# Fitting an antibody to a helical patch on GTP pyrophosphokinase

A surface that mixes acids, an arginine, small polar groups and exposed hydrocarbon poses a chemical problem: a binder must cover the greasy parts while offering partners to the polar groups it takes away from water. Here an antibody Fv faces such a site on GTP pyrophosphokinase from the Terrabacteria group. All structures and binding outcomes are predictions, with no experimental measurements behind them.

Target: MIYTTLTKEALKIAYEAHKEQLDKSGLPYIFHPFYLASKMKGEYSICVALLHGVVEDSNYTINDLIGAGFLLEVIEAIRMLIYSKDSLYFDYIKEIKNNMLAAIVKIEDLKHNSDLTRLNQITIRG

Starting antibody: VH: QVQLVESGGGVVQPGRSLRLSCASSGFTLSSYEMHWVRQPPGKGLEWVAFIRGDGDKKYYSDSVKGRFTISRDNSKNTVYLQMNSLRAEDTALYYCARDSTDKSGYVYLDYWGQGTLVTVSS VL: EIVLTQSPSSLSASVQDRVTITCRASQVISKNLAWFQQKPGKAPKLLIYAASTLQSGVPSRFRGSGSGTDFTLTISSLQPEDFATYYCQQTLKFPFTFGGGTKVDIK

A model of the two together, with the target as the first chain:
Amino acid sequence: MIYTTLTKEALKIAYEAHKEQLDKSGLPYIFHPFYLASKMKGEYSICVALLHGVVEDSNYTINDLIGAGFLLEVIEAIRMLIYSKDSLYFDYIKEIKNNMLAAIVKIEDLKHNSDLTRLNQITIRG
Amino acid sequence: QVQLVESGGGVVQPGRSLRLSCASSGFTLSSYEMHWVRQPPGKGLEWVAFIRGDGDKKYYSDSVKGRFTISRDNSKNTVYLQMNSLRAEDTALYYCARDSTDKSGYVYLDYWGQGTLVTVSS
Amino acid sequence: EIVLTQSPSSLSASVQDRVTITCRASQVISKNLAWFQQKPGKAPKLLIYAASTLQSGVPSRFRGSGSGTDFTLTISSLQPEDFATYYCQQTLKFPFTFGGGTKVDIK
């Protein structure tokens, strides 16, 4: 994982946002964004991987990421990854395919969620 | 239904302090990020400050940083702006505004109060 | 800080005219732009966010377009109630700066 000012800030935010969260197997949830980041090859994709669930799954907001100084490409990719319960899952996936950073991170997110050792589930039914 | 009402403005001398209040109704204040925006008489809009729903993160324009403090009391449905070391250039109508986010994560200021006037003059 | 330059600073138009107002950002902001209408003695009113999304209750004669650095607010058929000052705002970075405003007056 490339360490830059931004990837270090993303790592700190992800840790604070997720440090008390557990996955469905009872493991620390923070391992998920760290695993995704380990598959990324660039600064921006590492930041998106670390931050992809921060807005959706914590009290952090897009404005927090703006205030921390993340760049436009990172913010836009995170916006694409925000899952809305009002949206059909297939419509959500179609939107993500139009953004390269979001698509790369979502592909690894789907692979990790389908990993039999984690028991995470794709929530296509709701 | 959504309503924001600012108060606490007035005429003060340079170097003095004022505290503005923004009373909210018709929504759950703790679920929303809030802003202060000001408008000098006859001039344009200037963003002043931001506060997160839980009050934990705050951001300020450079023109007020170190002098102004935004805060909130969600149990009283109120946002505050403490203005210290006031200067003539702080003379403006002060609005509070509600920050909303659409399902795609775009933010916007959808509801505004009518403002409270602060005049800083010697 | 992201500077927004609105043009023109003022214009005069007749009822039913097509009015076009531009906003240029000092750096790329993608679709992180909102438009506000303000009448004298009143608070700003949100018209458009995300560059082109019309706020609920806003007449369809208002249209936002653009992405990146160049943005346009168009009023397709100006009505008497549309004489006001219009502001753009960027929402990419704090401070969430505004443009200098465009005053639309009766010709």

H: and L: mark the antibody's heavy and light chains, each numbered sequentially; unprefixed residues belong to the target. Each variant is compared with its parent, the best design so far.

## CDR-H2 and the light-chain loops

What does H:F50->L/L:N32->Y do? The prediction is essentially unchanged, and the parent stays. Leucine rests against N63 as phenylalanine did. In CDR-L1, tyrosine keeps the hydrogen bond to E76 and trades the one to R79 for packing against L72, I75 and E76.

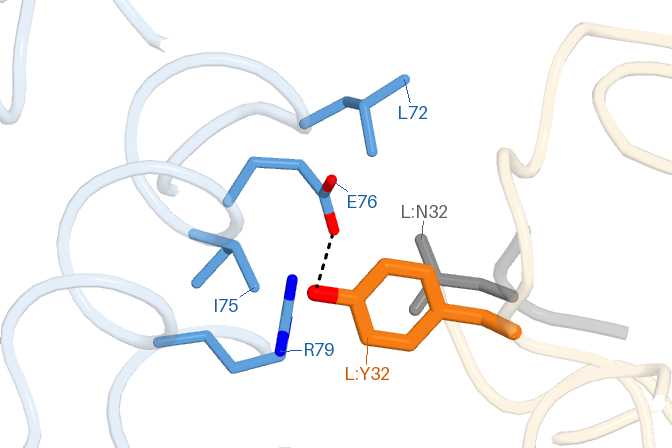
L:N32->Y near L72, I75, E76 and R79, with the old side chain gray, the new one orange and target residues blue. Throughout, dashed lines are the polar contacts of just the one model drawn; some don't hold up in repeat predictions, and the text doesn't count them.

How does H:K57->N fare? It comes out about level and is not kept. The CDR-H2 lysine only grazes D64, whereas asparagine hydrogen-bonds to it, and H:K103 gains contact with D86. The new bond may merely replace one to water.

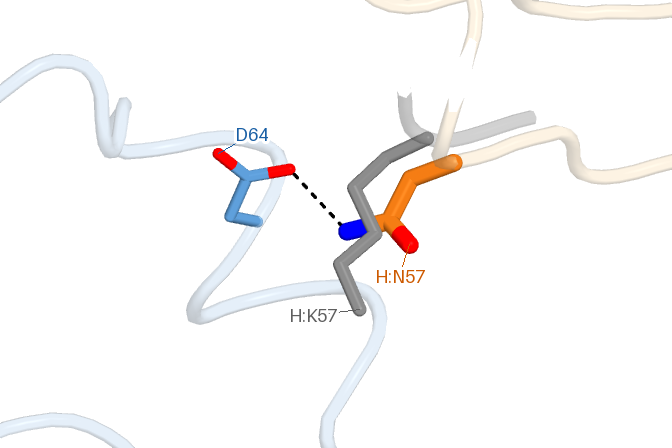
H:K57->N beside target D64.

What follows from H:Y59->P/L:T91->Y? This variant is predicted to bind far more weakly. In the parent, H:Y59 lies against G67 and L:T91 brushes I66. The variant cannot be placed reliably on the target, so its contacts offer no explanation.

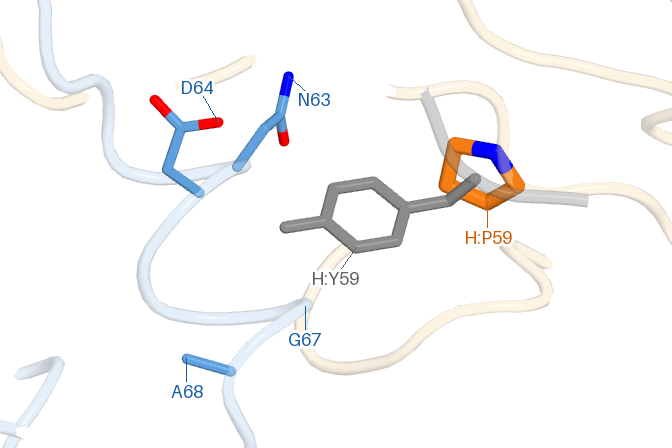
H:Y59->P with target N63, D64, G67 and A68.

What about L:L92->S in CDR-L3? The modelled interface improves, and this becomes the parent. Leucine packs against L72, while the smaller serine only skims I66 and L72. Lost packing does not explain a gain, though relief of crowding is possible.

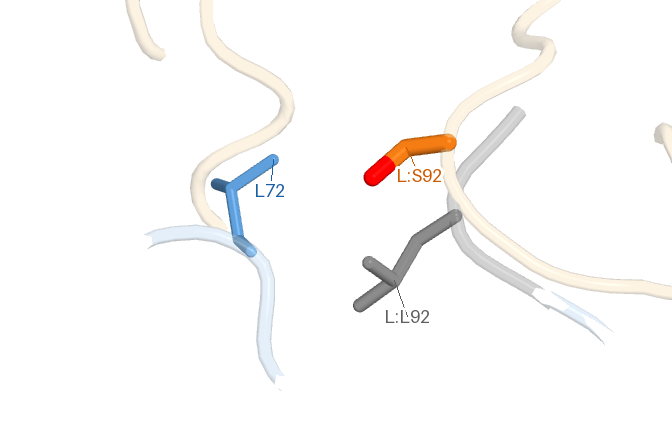
L:L92->S beside target L72.

How does H:G53->Y/L:K93->Y compare? It comes out ahead in the prediction, and both mutations carry forward. Where glycine has no steady contact, H:Y53 lies against N59 and T61 and hydrogen-bonds to the N59 backbone. L:Y93 stays peripheral, like the lysine, and L:F96 loses contact with N63. The added CDR-H2 surface plausibly helps, but neither mutation is tested alone.

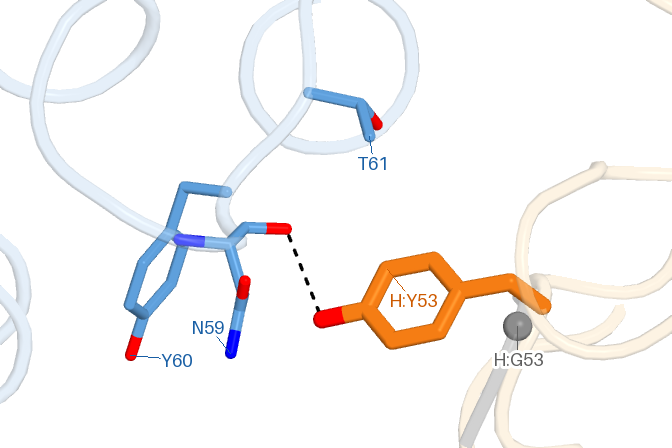
H:G53->Y with target N59, Y60 and T61.

## Around N63 and the L72 helix

What happens with L:N32->W? Predicted binding weakens, so the parent stays. Tryptophan keeps the E76 hydrogen bond and packs against E76 and R79, but no longer bonds to R79. The earlier tyrosine variant loses that bond without a net cost, so the larger ring may be the trouble: H:Y106 also loses its packing against R79.

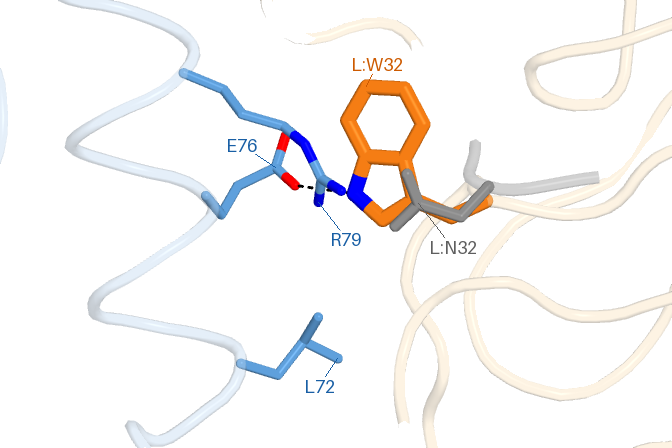
L:N32->W with target L72, E76 and R79.

Where does H:D99->E/L:F94->Y land? It falls behind in the prediction. The longer CDR-H3 acid still bonds to N63, and tyrosine bonds to N63 too while still covering I66 and G67. However, H:E33 in CDR-H1 loses its bonds to T61 and N63, suggesting a disturbed polar network.

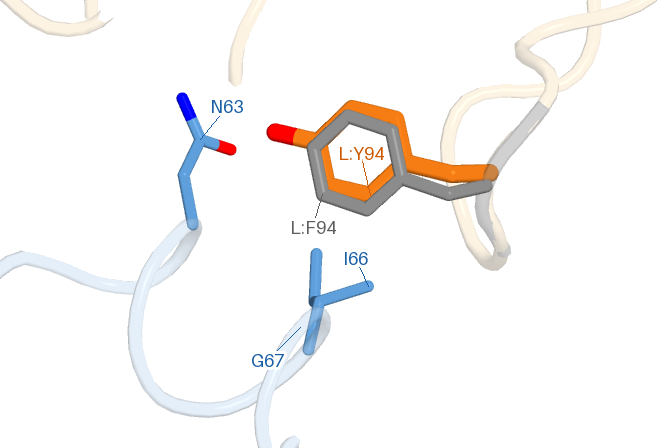
L:F94->Y with target N63, I66 and G67.

What comes of L:S92->N/L:Y93->F? The modelled interface deteriorates sharply. Both CDR-L3 positions make only glancing contact with I66 and L72 before and after; asparagine also brushes R79, and L:V28 gains packing against L72. These small shifts do not explain the loss.

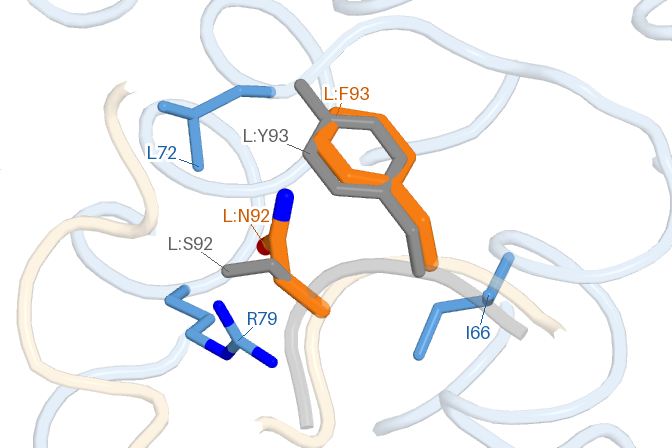
L:S92->N/L:Y93->F with target I66, L72 and R79.

And H:E33->D/L:F94->Y? Much weaker binding is predicted. Glutamate packs against and bonds to both T61 and N63, whereas aspartate keeps only the N63 bond. Tyrosine gives up phenylalanine's contact with N63. The shorter acid probably lacks reach, though the tyrosine may share the blame.

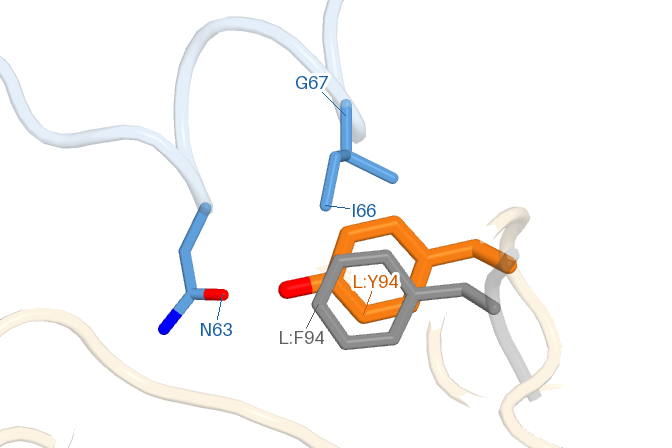
L:F94->Y beside target N63, I66 and G67.

What is the effect of L:I29->L in CDR-L1? The variant comes out behind in the prediction. Either isomer scarcely reaches L72, but neighbouring L:S30 loses a hydrogen bond to E76. A shift in loop shape may outweigh the new CDR-H3 contacts with V55 and I82.

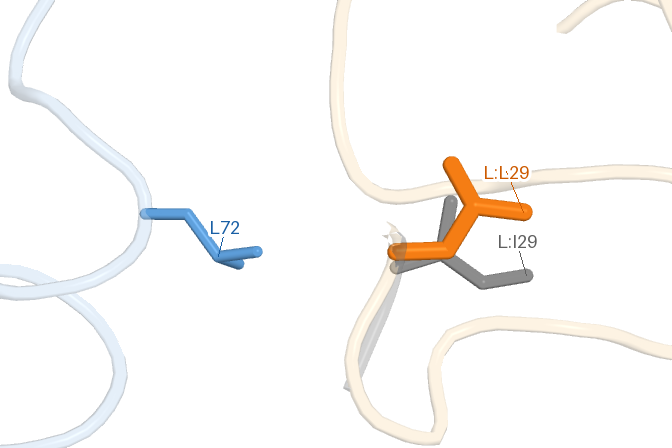
L:I29->L beside target L72.

How does H:E33->Q turn out? It is predicted to bind far more weakly, and the parent stands. Glutamine removes a negative charge near D64, yet hardly engages T61 and N63. The carboxylate's hydrogen bonds appear to be worth more than any repulsion costs.

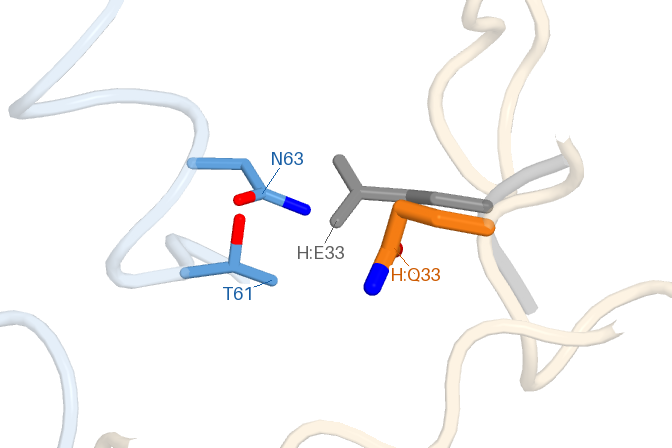
H:E33->Q with target T61 and N63.

## CDR-H3 and the edges of the site

What does H:S104->K/L:Y93->K bring? It is predicted to bind far more tightly and becomes the parent. Serine only grazes R79 and Y83, but H:K104 hydrogen-bonds to the backbones of R79, M80 and I82. An ammonium group suits the free carbonyls at a helix end, a likely source of the gain. H:K103 also forms a salt bridge with D86. The restored L:K93 merely brushes I66, though its contribution is not isolated.

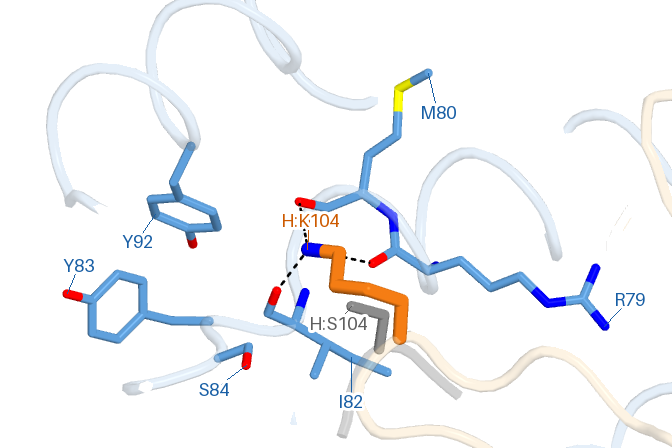
H:S104->K with target R79, M80, I82, Y83, S84 and Y92.

What results from H:G105->D/L:S30->L? The modelled interface deteriorates greatly. Aspartate loses glycine's backbone bond to R79, while leucine keeps serine's packing against L72 and E76 but cannot bond to E76. The H:K103 salt bridge and the bond from H:K104 to R79 also vanish. With H:K103 moving to S58 and T61, CDR-H3 seems to rearrange.

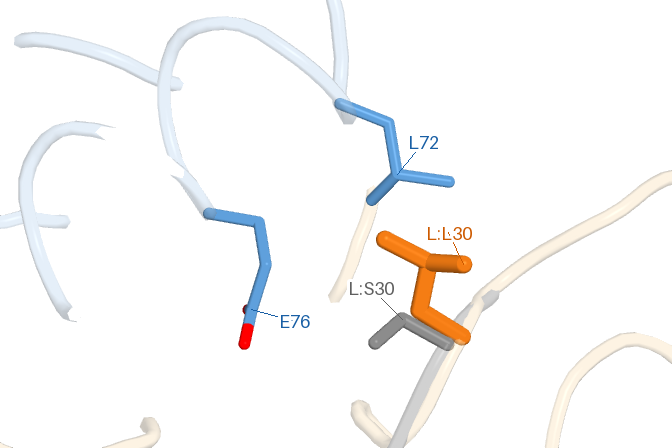
L:S30->L with target L72 and E76.

How does H:Y53->F/H:Y106->H do? Predicted binding is about the same, and the parent stays. Phenylalanine loses the N59 backbone bond but still covers T61. Histidine loses the E76 bond and most contact with R79. Neither tyrosine's hydrogen bond therefore seems essential.

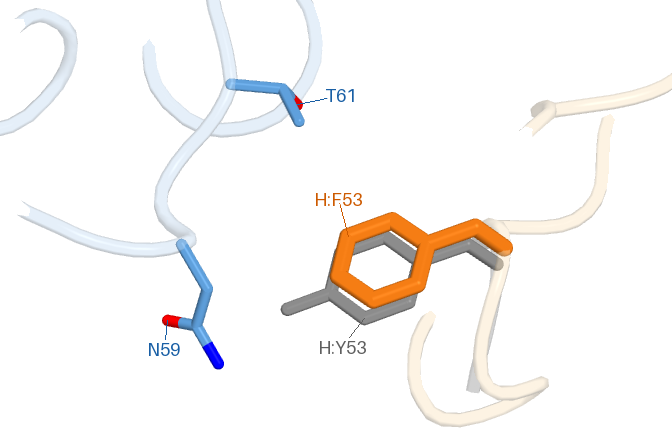
H:Y53->F with target N59 and T61.

What about H:Y59->W/L:S30->D? It trails the parent in the prediction. Tryptophan covers G67 as tyrosine does, while aspartate replaces serine's bond to E76 with a nearby like charge. Repulsion is a plausible cause, although H:R52 also loses its bond to the N59 backbone.

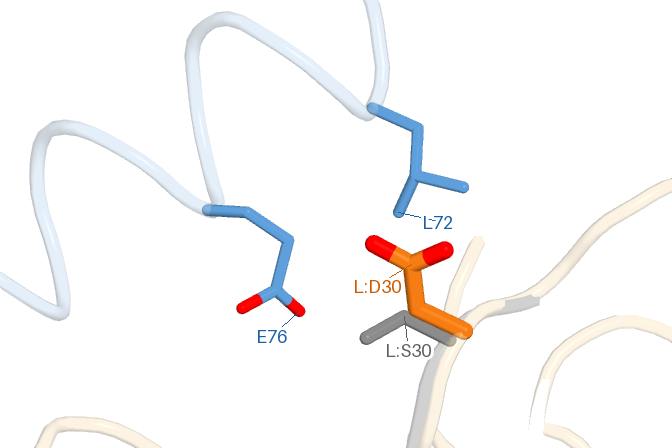
L:S30->D with target L72 and E76.

## The whole interface

The best design carries H:G53->Y/H:S104->K/L:L92->S. It is predicted to bind far more tightly than the start, with a confidently modelled interface.

Its sequence: VH: QVQLVESGGGVVQPGRSLRLSCASSGFTLSSYEMHWVRQPPGKGLEWVAFIRYDGDKKYYSDSVKGRFTISRDNSKNTVYLQMNSLRAEDTALYYCARDSTDKKGYVYLDYWGQGTLVTVSS VL: EIVLTQSPSSLSASVQDRVTITCRASQVISKNLAWFQQKPGKAPKLLIYAASTLQSGVPSRFRGSGSGTDFTLTISSLQPEDFATYYCQQTSKFPFTFGGGTKVDIK

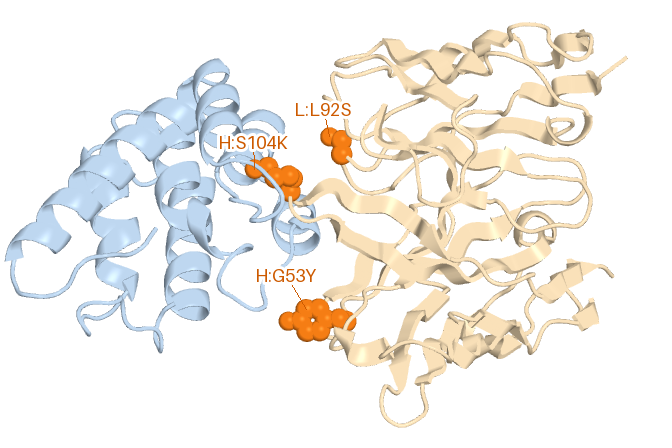
The final complex, with the target pale blue, the binder pale orange and side chains that differ from the start as orange spheres.

The predictions favor polar anchors around a small hydrophobic patch. On one side, glutamate at H:E33 bonds to T61 and N63, H:D99 bonds to N63, H:R52 pairs with D64, and an aromatic ring at H:Y53 covers T61. On the other, lysine at H:K104 reaches the helix-end backbone, H:K103 pairs with D86, and H:G105 bonds to R79 through its backbone. L:F94 and L:F96 cover I66, and H:Y59 covers G67. Small, neutral polar residues at L:S30 and L:N32 suit E76, and serine is favored over leucine at L:S92.

They argue against neutralizing H:E33, placing tryptophan at L:N32 or swapping L:I29 for leucine. With less certainty, because the mutations come in pairs, they also disfavor shortening H:E33, adding a hydroxyl to L:F94, and putting an acid at H:G105 or L:S30.